Q: An isoleucine on one of the target's helices lies against several side chains of the starting nanobody. What are the two molecules?

A: The target is a carrier domain-containing protein from Amycolatopsis pithecellobii, possibly just one domain of it. All structures and binding outcomes here are computed predictions, not measurements.

Q: Here is the target: MVNQTKQISEADAIRSWLRQQISQHTDRSLDLLENDVPLSSYGMDSISAISLAVEIEERYGLELDTDTLWEYRTIDRLVQLLTTLTPA

And the starting binder: QVKLEESGGGLVQAGGSLRLSCAASERTSGYLADAWFRQAPGAEREFVAVIMRRSGRTYYADSVKGRFTISRDNAKVTVYLQMNNLKREDTAVYFCAVFVRRLYSGGREVNDYWGQGTQVTVSS

This is the structural model for those sequences.
């Protein structure tokens, strides 16, 4: 259906962006990033984790609860959160 | 160019308190967040606290939650870290950091800038 196709496309765009930022922060190639693996498993240091949280707030223009961001620890969970919190 | 200056560090007994200050030389249009990090001898620099510019929300490392409070002066670009009930494990060099929007595209979207650090030593 059109709405489901649009929603999947938005999630794919968010996922692609997140994977790119995580790749940059961890110095890992995109094909080594699993969507269901905790970000700490890639050696994401605390500086990079804070930088990523700031990048998310800046890109999506939302006042995100930072406790909520730190609670979500995988790419899948972050995509789910951002798709839910980003109005069309 | 943002210049950061920490102050307020020193020697304190366990159970004591300190208040760190971080003054920025100027406010930039790309300013997004302020944070405190610390580095103990032989360890990696670790996150302590962050305050988001727009929302004002704060987040703390579990090891300091309930004891440390990050805040900022509404009229100025000064950020504070109130540290209560200090423990020997809190001994470290404390750095303030600002996170700023990158001015051009390519690579990382946010840059981080750091102060020189201020020593906090907690004695038994």
């Amino acid at each position: 259906m059109v709405n489901q196709t649009k929603q999947i496309s938005e999630a794919d765009a968010i996922r692609s962006w997140l994977r790119q930022q995580i790749s940059q922060h961890t110095d890992r190639s995109l094909d080594l990033l699993e969507n269901d693996v905790p970000l700490s498993s890639y050696g994401m240091d605390s500086i990079s984790a804070i930088s990523l949280a700031v990048e998310i707030e800046e890109r999506y223009g939302l006042e995100l609860d930072t406790d909520t961001l730190w609670e979500y620890r995988t790419i899948d969970r972050l995509v789910q959160l951002l798709t839910t919190l980003t109005p069309a | 160019q943002v210049k950061l200056e920490e102050s307020g560090g020193g020697l304190v007994q366990a159970g004591g308190s300190l208040r760190l200050s971080c003054a920025a030389s100027e406010r930039t249009s790309g300013y997004l967040a302020d944070a405190w990090f610390r580095q103990a001898p032989g360890a990696e620099r670790e996150f302590v606290a962050v305050i988001m510019r727009r929302s004002g929300r704060t987040y703390y490392a579990d090891s300091v939650k309930g004891r440390f409070t990050i805040s900022r002066d509404n009229a100025k670009v000064t950020v504070y870290l109130q540290m209560n009930n200090l423990k020997r494990e809190d001994t470290a060099v404390y750095f303030c950091a600002v996170f700023v929007r990158r001015l051009y595209s390519g690579g990382r979207e946010v840059n981080d800038y750091w102060g020189q650090g201020t020593q906090v030593t907690v004695s038994s």

Where do they meet?

A: Numbering runs sequentially along each chain, without an antibody scheme. That isoleucine is target Ile50, covered by binder Phe37, Phe47, Val50 and Phe99. Further along the helix, target Glu58 pairs with binder Arg101.

Q: In the first round, is predicted binding worse or better with the binder replacements p.Arg57Pro, p.Phe99Pro and p.Arg108Asn?

A: Far worse, with no reliable pose. Binder Arg57 has no steady contact, but Phe99 rests on target Ile50 and Ser51, and Arg108 on target His25. Besides removing side chains, the prolines may distort the backbone.

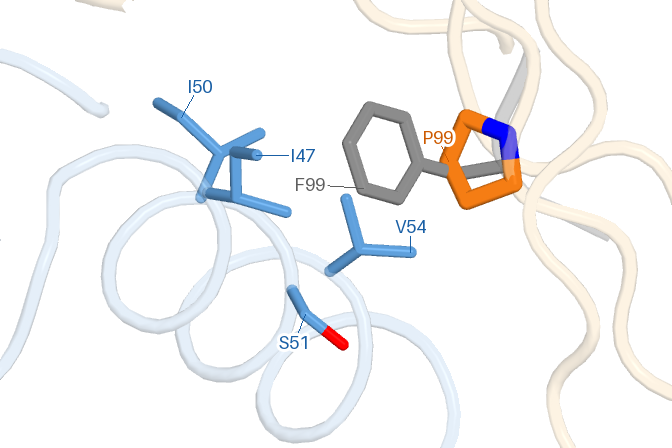
p.Phe99Pro laid onto the earlier pose near target Ile47, Ile50 and Ser51, with the old side chain gray, the new orange and target residues blue. Throughout, dashed lines are the polar contacts of just the one model drawn; the text follows the consensus of the predictions, so the two can differ.

Q: Would swapping the starting design for the p.Met52Arg, p.Gly107Asn variant improve predicted binding?

A: Yes, and it becomes the current lead. In CDR2, Met52 only packs against target Val54 and Glu57. Arg52 forms a salt bridge with Glu57, hydrogen-bonds to the target backbone at Ala53 and Leu64, and lies against Glu63, which binder Ser55 and Tyr59 now hydrogen-bond to. Asn107 holds no steady contact, so a long cation in an acidic patch is the likelier explanation.

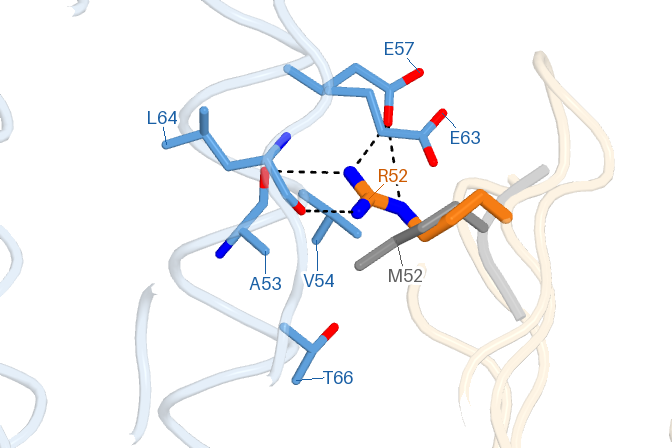
p.Met52Arg with target Ala53, Glu57, Glu63 and Leu64.

Q: True or false: the p.Tyr59Val, p.Arg101Gly variant and the current lead are predicted to bind about equally?

A: False; the variant is worse. Valine cannot make the tyrosine's hydrogen bond to target Glu63 and only grazes Asp65. Binder Arg101 and Arg54 both lose their salt bridges to target Glu58, plausibly adding to the cost.

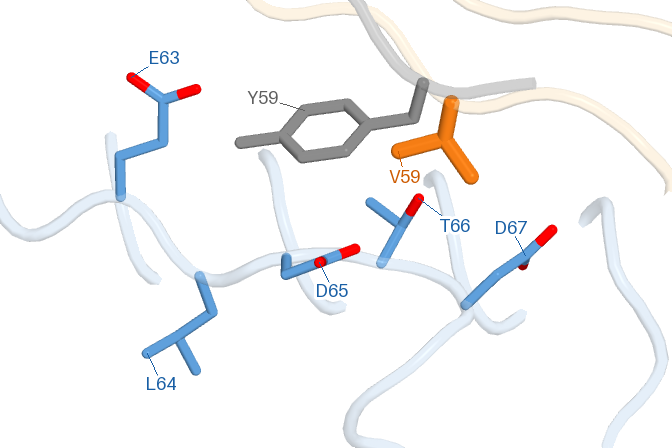
p.Tyr59Val with target Glu63, Asp65 and Thr66.

Q: Consider p.Leu32His with p.Arg54Asn. Do they raise, lower or preserve predicted binding?

A: They lower it. His32 in CDR1 keeps the leucine's contact with target Val54 and hydrogen-bonds to Glu58. Asn54 trades a salt bridge with target Glu58 for a hydrogen bond to Glu57, and binder Tyr59 releases target Glu63. The new bonds apparently fail to compensate.

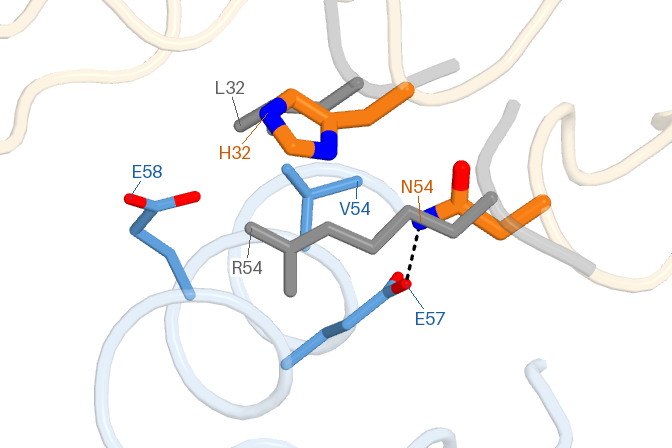
p.Leu32His and p.Arg54Asn with target Val54, Glu57 and Glu58.

Q: If p.Val50Met and p.Val110Thr were the only differences from the current lead, would predicted binding stay the same?

A: No, it would fall sharply, leaving no dependable pose. Binder Val50 sits on target Ile50, and Val110 on target Val54 and Glu55. Methionine may crowd the first spot, while threonine brings a hydroxyl to a partly nonpolar one.

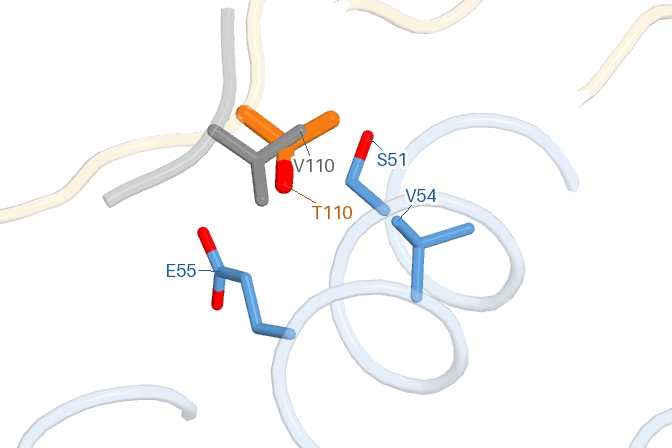
p.Val110Thr with target Ser51, Val54 and Glu55.

Q: Is predicted binding worse or better with p.Arg54Trp, p.Tyr59Leu and p.Phe99Leu?

A: Much worse, and no pose is trustworthy. These remove the charge pairing with target Glu58, the hydroxyl bonding to Glu63 and the ring covering Ile47, Ile50 and Ser51. Their shares cannot be separated.

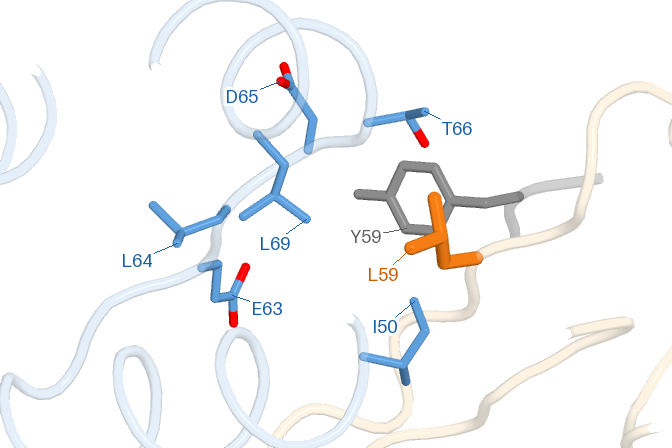
p.Tyr59Leu with target Glu63, Asp65 and Thr66.

Q: Would trading the current lead for the p.Arg108Gly, p.Glu109Leu, p.Asp112Asn variant improve predicted binding?

A: Yes, and all three are carried forward. In CDR3, Glu109 has no steady partner, whereas Leu109 packs against target Gln24; positions 108 and 112 only brush the target either way. Binder Asn107 and Val110 gain backbone hydrogen bonds to target Gln21 and Glu55, though binder Arg54 loses target Glu58. The loop may settle better with a glycine and fewer acids.

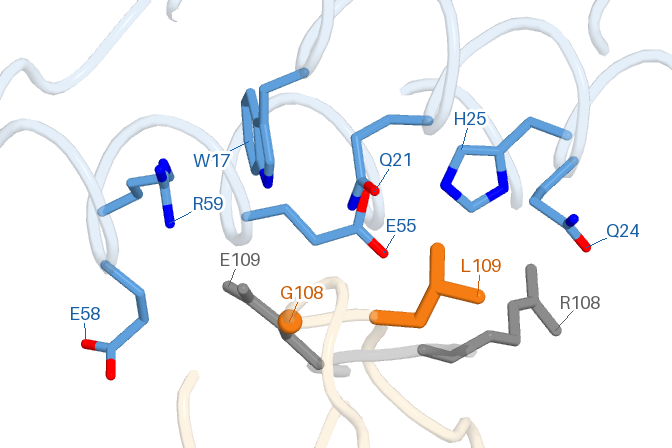
p.Glu109Leu and p.Arg108Gly with target Gln21, Gln24 and Glu55.

Q: The p.Phe99Met, p.Arg101Tyr variant should bind about as well as the current lead. True or false?

A: False; it is predicted to bind worse. Met99 reaches target Val54 but leaves Ile47, and Tyr101 touches target Glu58 without the arginine's charge. Binder Arg52 and Ser55 also lose their hold on target Glu63.

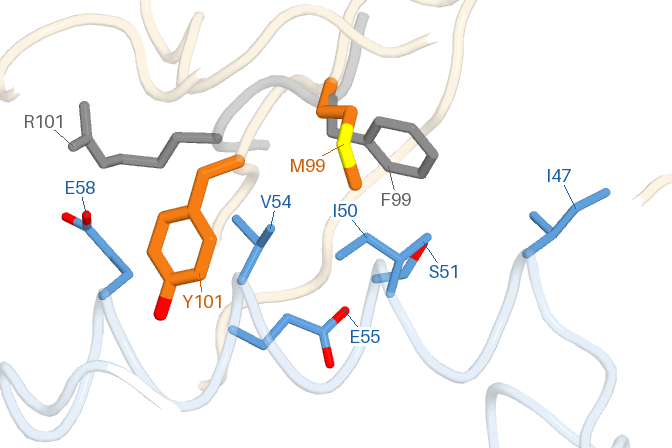
p.Phe99Met and p.Arg101Tyr with target Ile47, Ile50, Val54 and Glu58.

Q: Take p.Leu32Tyr, p.Ala33Phe and p.Tyr59Asp. Do they raise, lower or preserve expected binding?

A: They lower it greatly. Both new rings pack on target Val54, Tyr32 also meeting Glu58 and Phe33 meeting Glu57, but binder Val50 leaves target Ile50, perhaps wedged away. Asp59 gives up the bond to target Glu63 and brings negative charge to an acidic stretch.

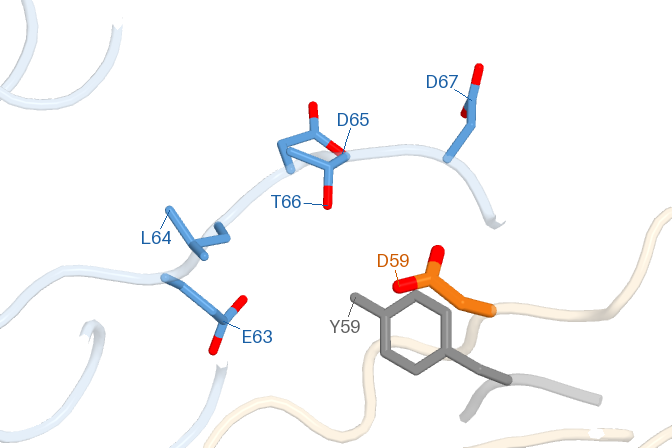
p.Tyr59Asp with target Glu63, Asp65 and Asp67.

Q: With only p.Ser55Leu, p.Phe99Thr and p.Leu109Pro changed, would predicted binding hold?

A: No, it would drop steeply, with no convincing pose. Leucine cannot replace the serine's hydrogen bond to target Glu63, threonine is probably too small to cover Ile47 and Ile50, and proline displaces the leucine resting on Gln24.

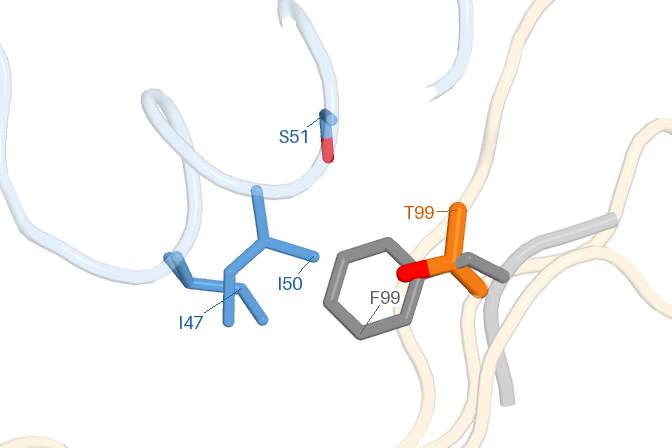
p.Phe99Thr with target Ile47, Ile50 and Ser51.

Q: Is predicted binding worse or better with p.Gly106Pro, p.Asn107Glu and p.Leu109Thr?

A: Neither; it is about unchanged, and the current lead stays. Glu107 keeps the backbone hydrogen bond to target Trp17 but not Gln21, Thr109 merely grazes Gln24, and Pro106 skims target Arg59. This edge seems fairly tolerant.

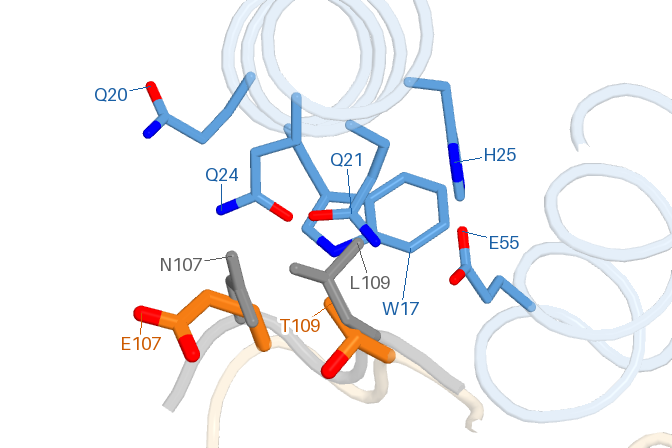
p.Asn107Glu and p.Leu109Thr with target Trp17, Gln21 and Gln24.

Q: Would moving to the p.Leu32Ile, p.Arg54Lys, p.Phe99Ile variant improve predicted binding?

A: No, it is a large setback. Ile32 adds contact with target Glu55 and Glu58, and Lys54 pairs with Glu58, but Ile99 retains only Ser51, abandoning both target isoleucines. The pose shifts, binder Ser55 loses target Glu63, and binder Asp62 approaches the like-charged target Asp67.

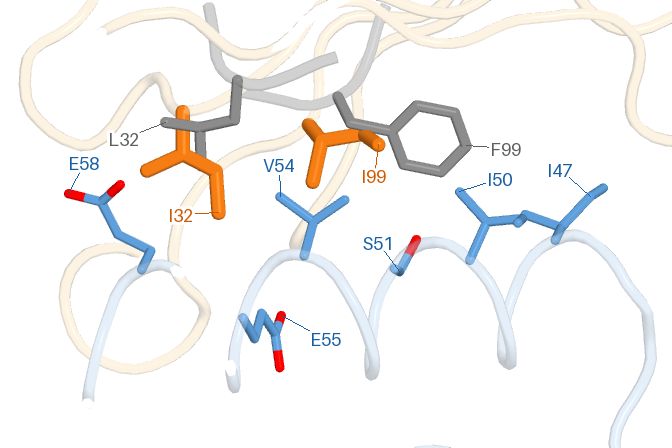
p.Phe99Ile and p.Leu32Ile with target Ile47, Ile50, Ser51 and Val54.

Q: True or false: the p.Asn107Glu, p.Leu109Asp variant matches the current lead in predicted binding?

A: False; it is worse. Glu107 loses the backbone bonds to target Trp17 and Gln21, Asp109 leaves Gln24, and binder Val110 loses its bond to target Glu55. Glu107 is tolerated alongside Pro106 and Thr109, so repulsion between Asp109 and target Glu55 is plausible, though the missing proline could matter too.

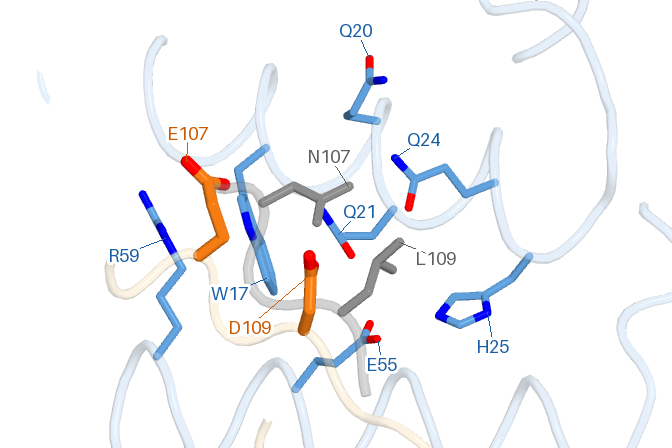
p.Asn107Glu and p.Leu109Asp with target Trp17, Gln21, Gln24 and Glu55.

Q: Consider p.Arg52Gln with p.Arg54Leu. Is predicted binding raised, lowered or preserved?

A: Lowered, by a wide margin. Gln52 hydrogen-bonds to target Glu57 but loses the salt bridge and the backbone bonds to Ala53 and Leu64. Leu54 packs on Glu57, which Arg54 only brushes, and binder Ser55 releases target Glu63. Neutral side chains appear to suit this acidic patch poorly.

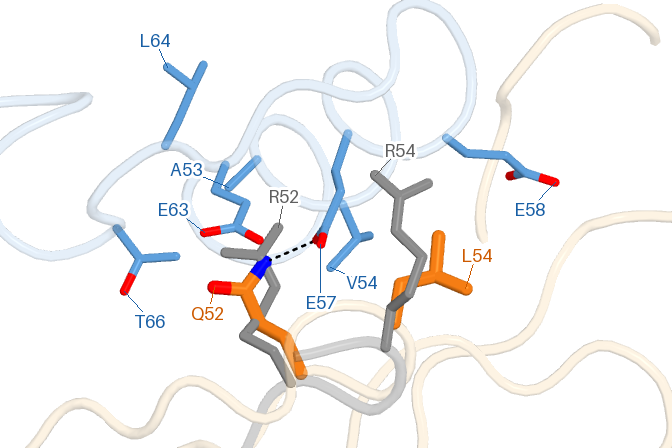
p.Arg52Gln and p.Arg54Leu with target Ala53, Glu57, Glu63 and Leu64.

Q: If p.Asp34Met and p.Gly106Pro were the only differences, would predicted binding remain the same?

A: No, it would increase, making this the current lead. Neither position touches the target steadily, before or after, so contacts do not explain the gain. Removing a negative charge or stiffening CDR3 might contribute.

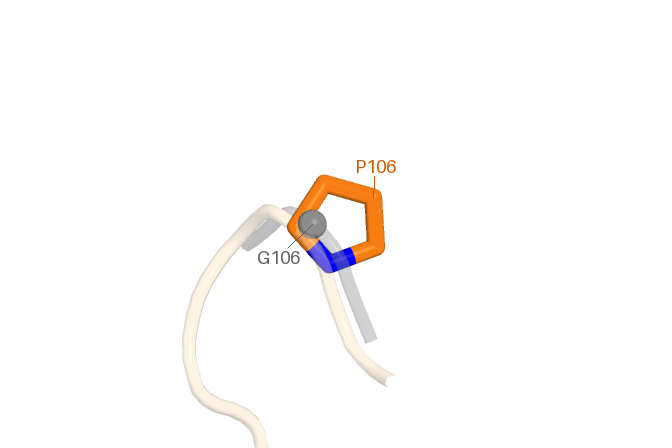
p.Gly106Pro, with no target residue close enough to draw.

Q: Is expected binding worse or better with p.Phe99Leu and p.Leu109Ile?

A: Worse. Ile109 keeps the leucine's contact with target Gln24, but Leu99 holds only Ile50, giving up Ile47 and Ser51. Binder Arg52 also loses its bonds to the target backbone. The missing ring is the likelier cause.

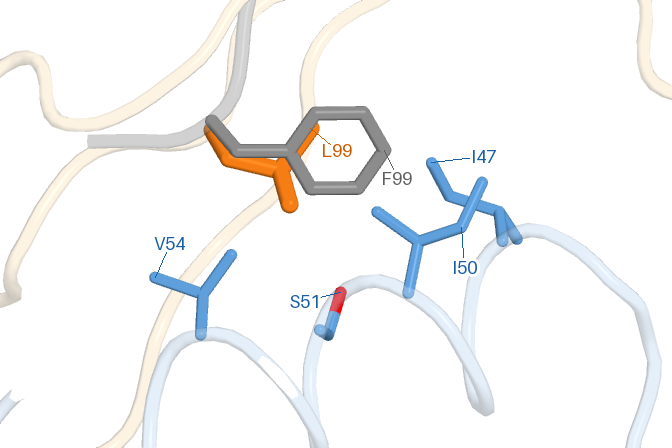
p.Phe99Leu with target Ile47, Ile50 and Ser51.

Q: Would the p.Arg52Leu, p.Tyr59Trp, p.Leu109Thr variant improve on the current lead's predicted binding?

A: No, it is a major setback. Trp59 packs against target Ile50, Thr66 and Trp70, where the tyrosine now only skims Thr66. But Leu52 can make none of the arginine's polar bonds, Thr109 loosens from target Gln24, and binder Arg54 and Ser55 lose their bonds to target Glu57 and Glu63. The extra packing apparently cannot offset this.

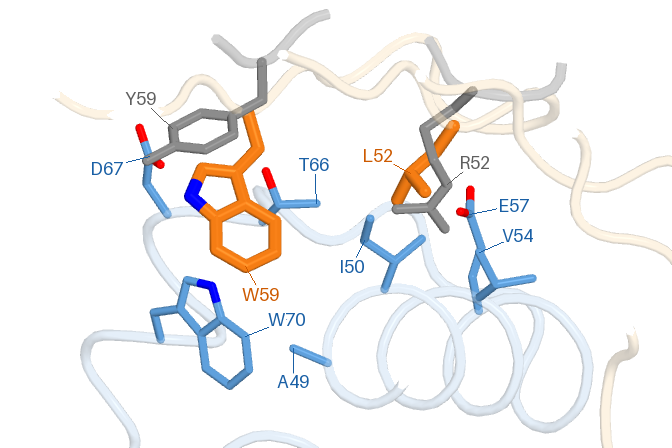
p.Arg52Leu and p.Tyr59Trp with target Ile50, Glu57, Thr66 and Trp70.

Q: The p.Thr28Ser, p.Ser105Asp variant and the current lead are predicted to bind about equally. True or false?

A: True, and the current lead is kept. Neither position has a steady target contact in either design, which probably explains why even an added acid is tolerated.

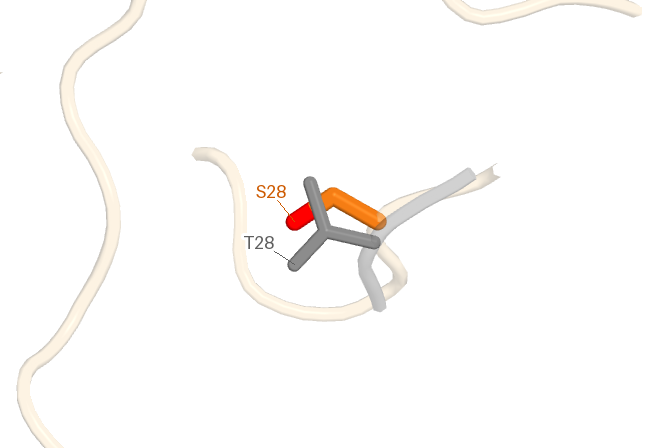
p.Thr28Ser, with no target residue near enough to show.

Q: Take p.Ser55Val, p.Asn107Phe and p.Leu109Ser. Do they raise, lower or preserve predicted binding?

A: They lower it. Val55 cannot hydrogen-bond to target Glu63. Phe107 keeps the backbone bond to target Trp17 but loses bonds to Gln20 and Gln21, packing on Gln20 instead, while Ser109 swaps packing on Gln24 for a hydrogen bond. Binder Arg52 and Arg54 lose contacts too, suggesting a loosened CDR2.

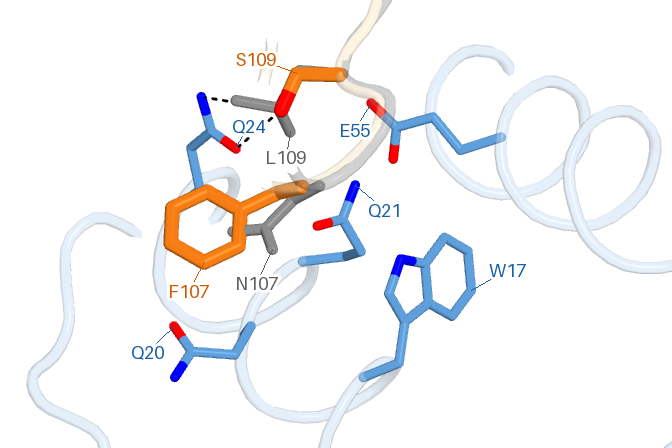
p.Asn107Phe and p.Leu109Ser with target Trp17, Gln20, Gln21 and Gln24.

Q: Which design is best overall?

A: The one carrying p.Asp34Met, p.Met52Arg, p.Gly106Pro, p.Gly107Asn, p.Arg108Gly, p.Glu109Leu and p.Asp112Asn. It is predicted to bind far better than the start, with moderate confidence in its interface.

Its sequence: QVKLEESGGGLVQAGGSLRLSCAASERTSGYLAMAWFRQAPGAEREFVAVIRRRSGRTYYADSVKGRFTISRDNAKVTVYLQMNNLKREDTAVYFCAVFVRRLYSPNGLVNNYWGQGTQVTVSS

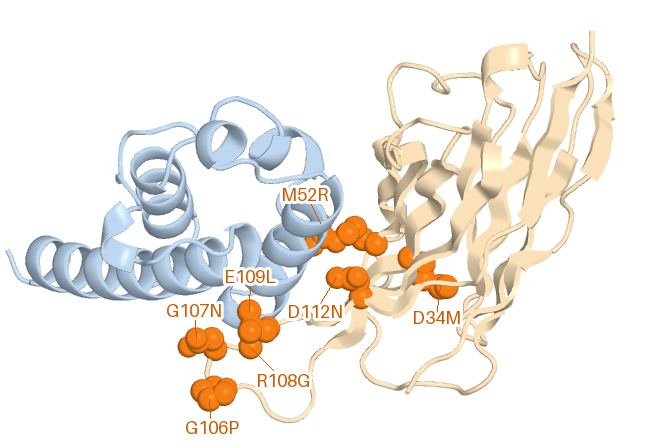
The whole final complex, target pale blue and binder pale orange, with side chains that differ from the start as orange spheres.

Q: What does this target want from a binder?

A: Every round combines replacements, so single positions are judged by inference. The predictions favor a nonpolar center: binder Phe37, Phe47, Val50, Phe99 and Trp114 around target Ile47 and Ile50, with Leu32 and Val110 on target Val54. Beside it they favor arginines at binder 52, 54 and 101 facing target Glu57 and Glu58, and a small hydrogen-bond donor at binder 55 for target Glu63. At the more forgiving edge, they favor binder Asn107 and Leu109 against target Trp17, Gln20, Gln21 and Gln24.

They disfavor variants that drop the ring at binder 99, neutralize those arginines, replace Tyr59, add bulk at 32 and 33, or put an acid at 109.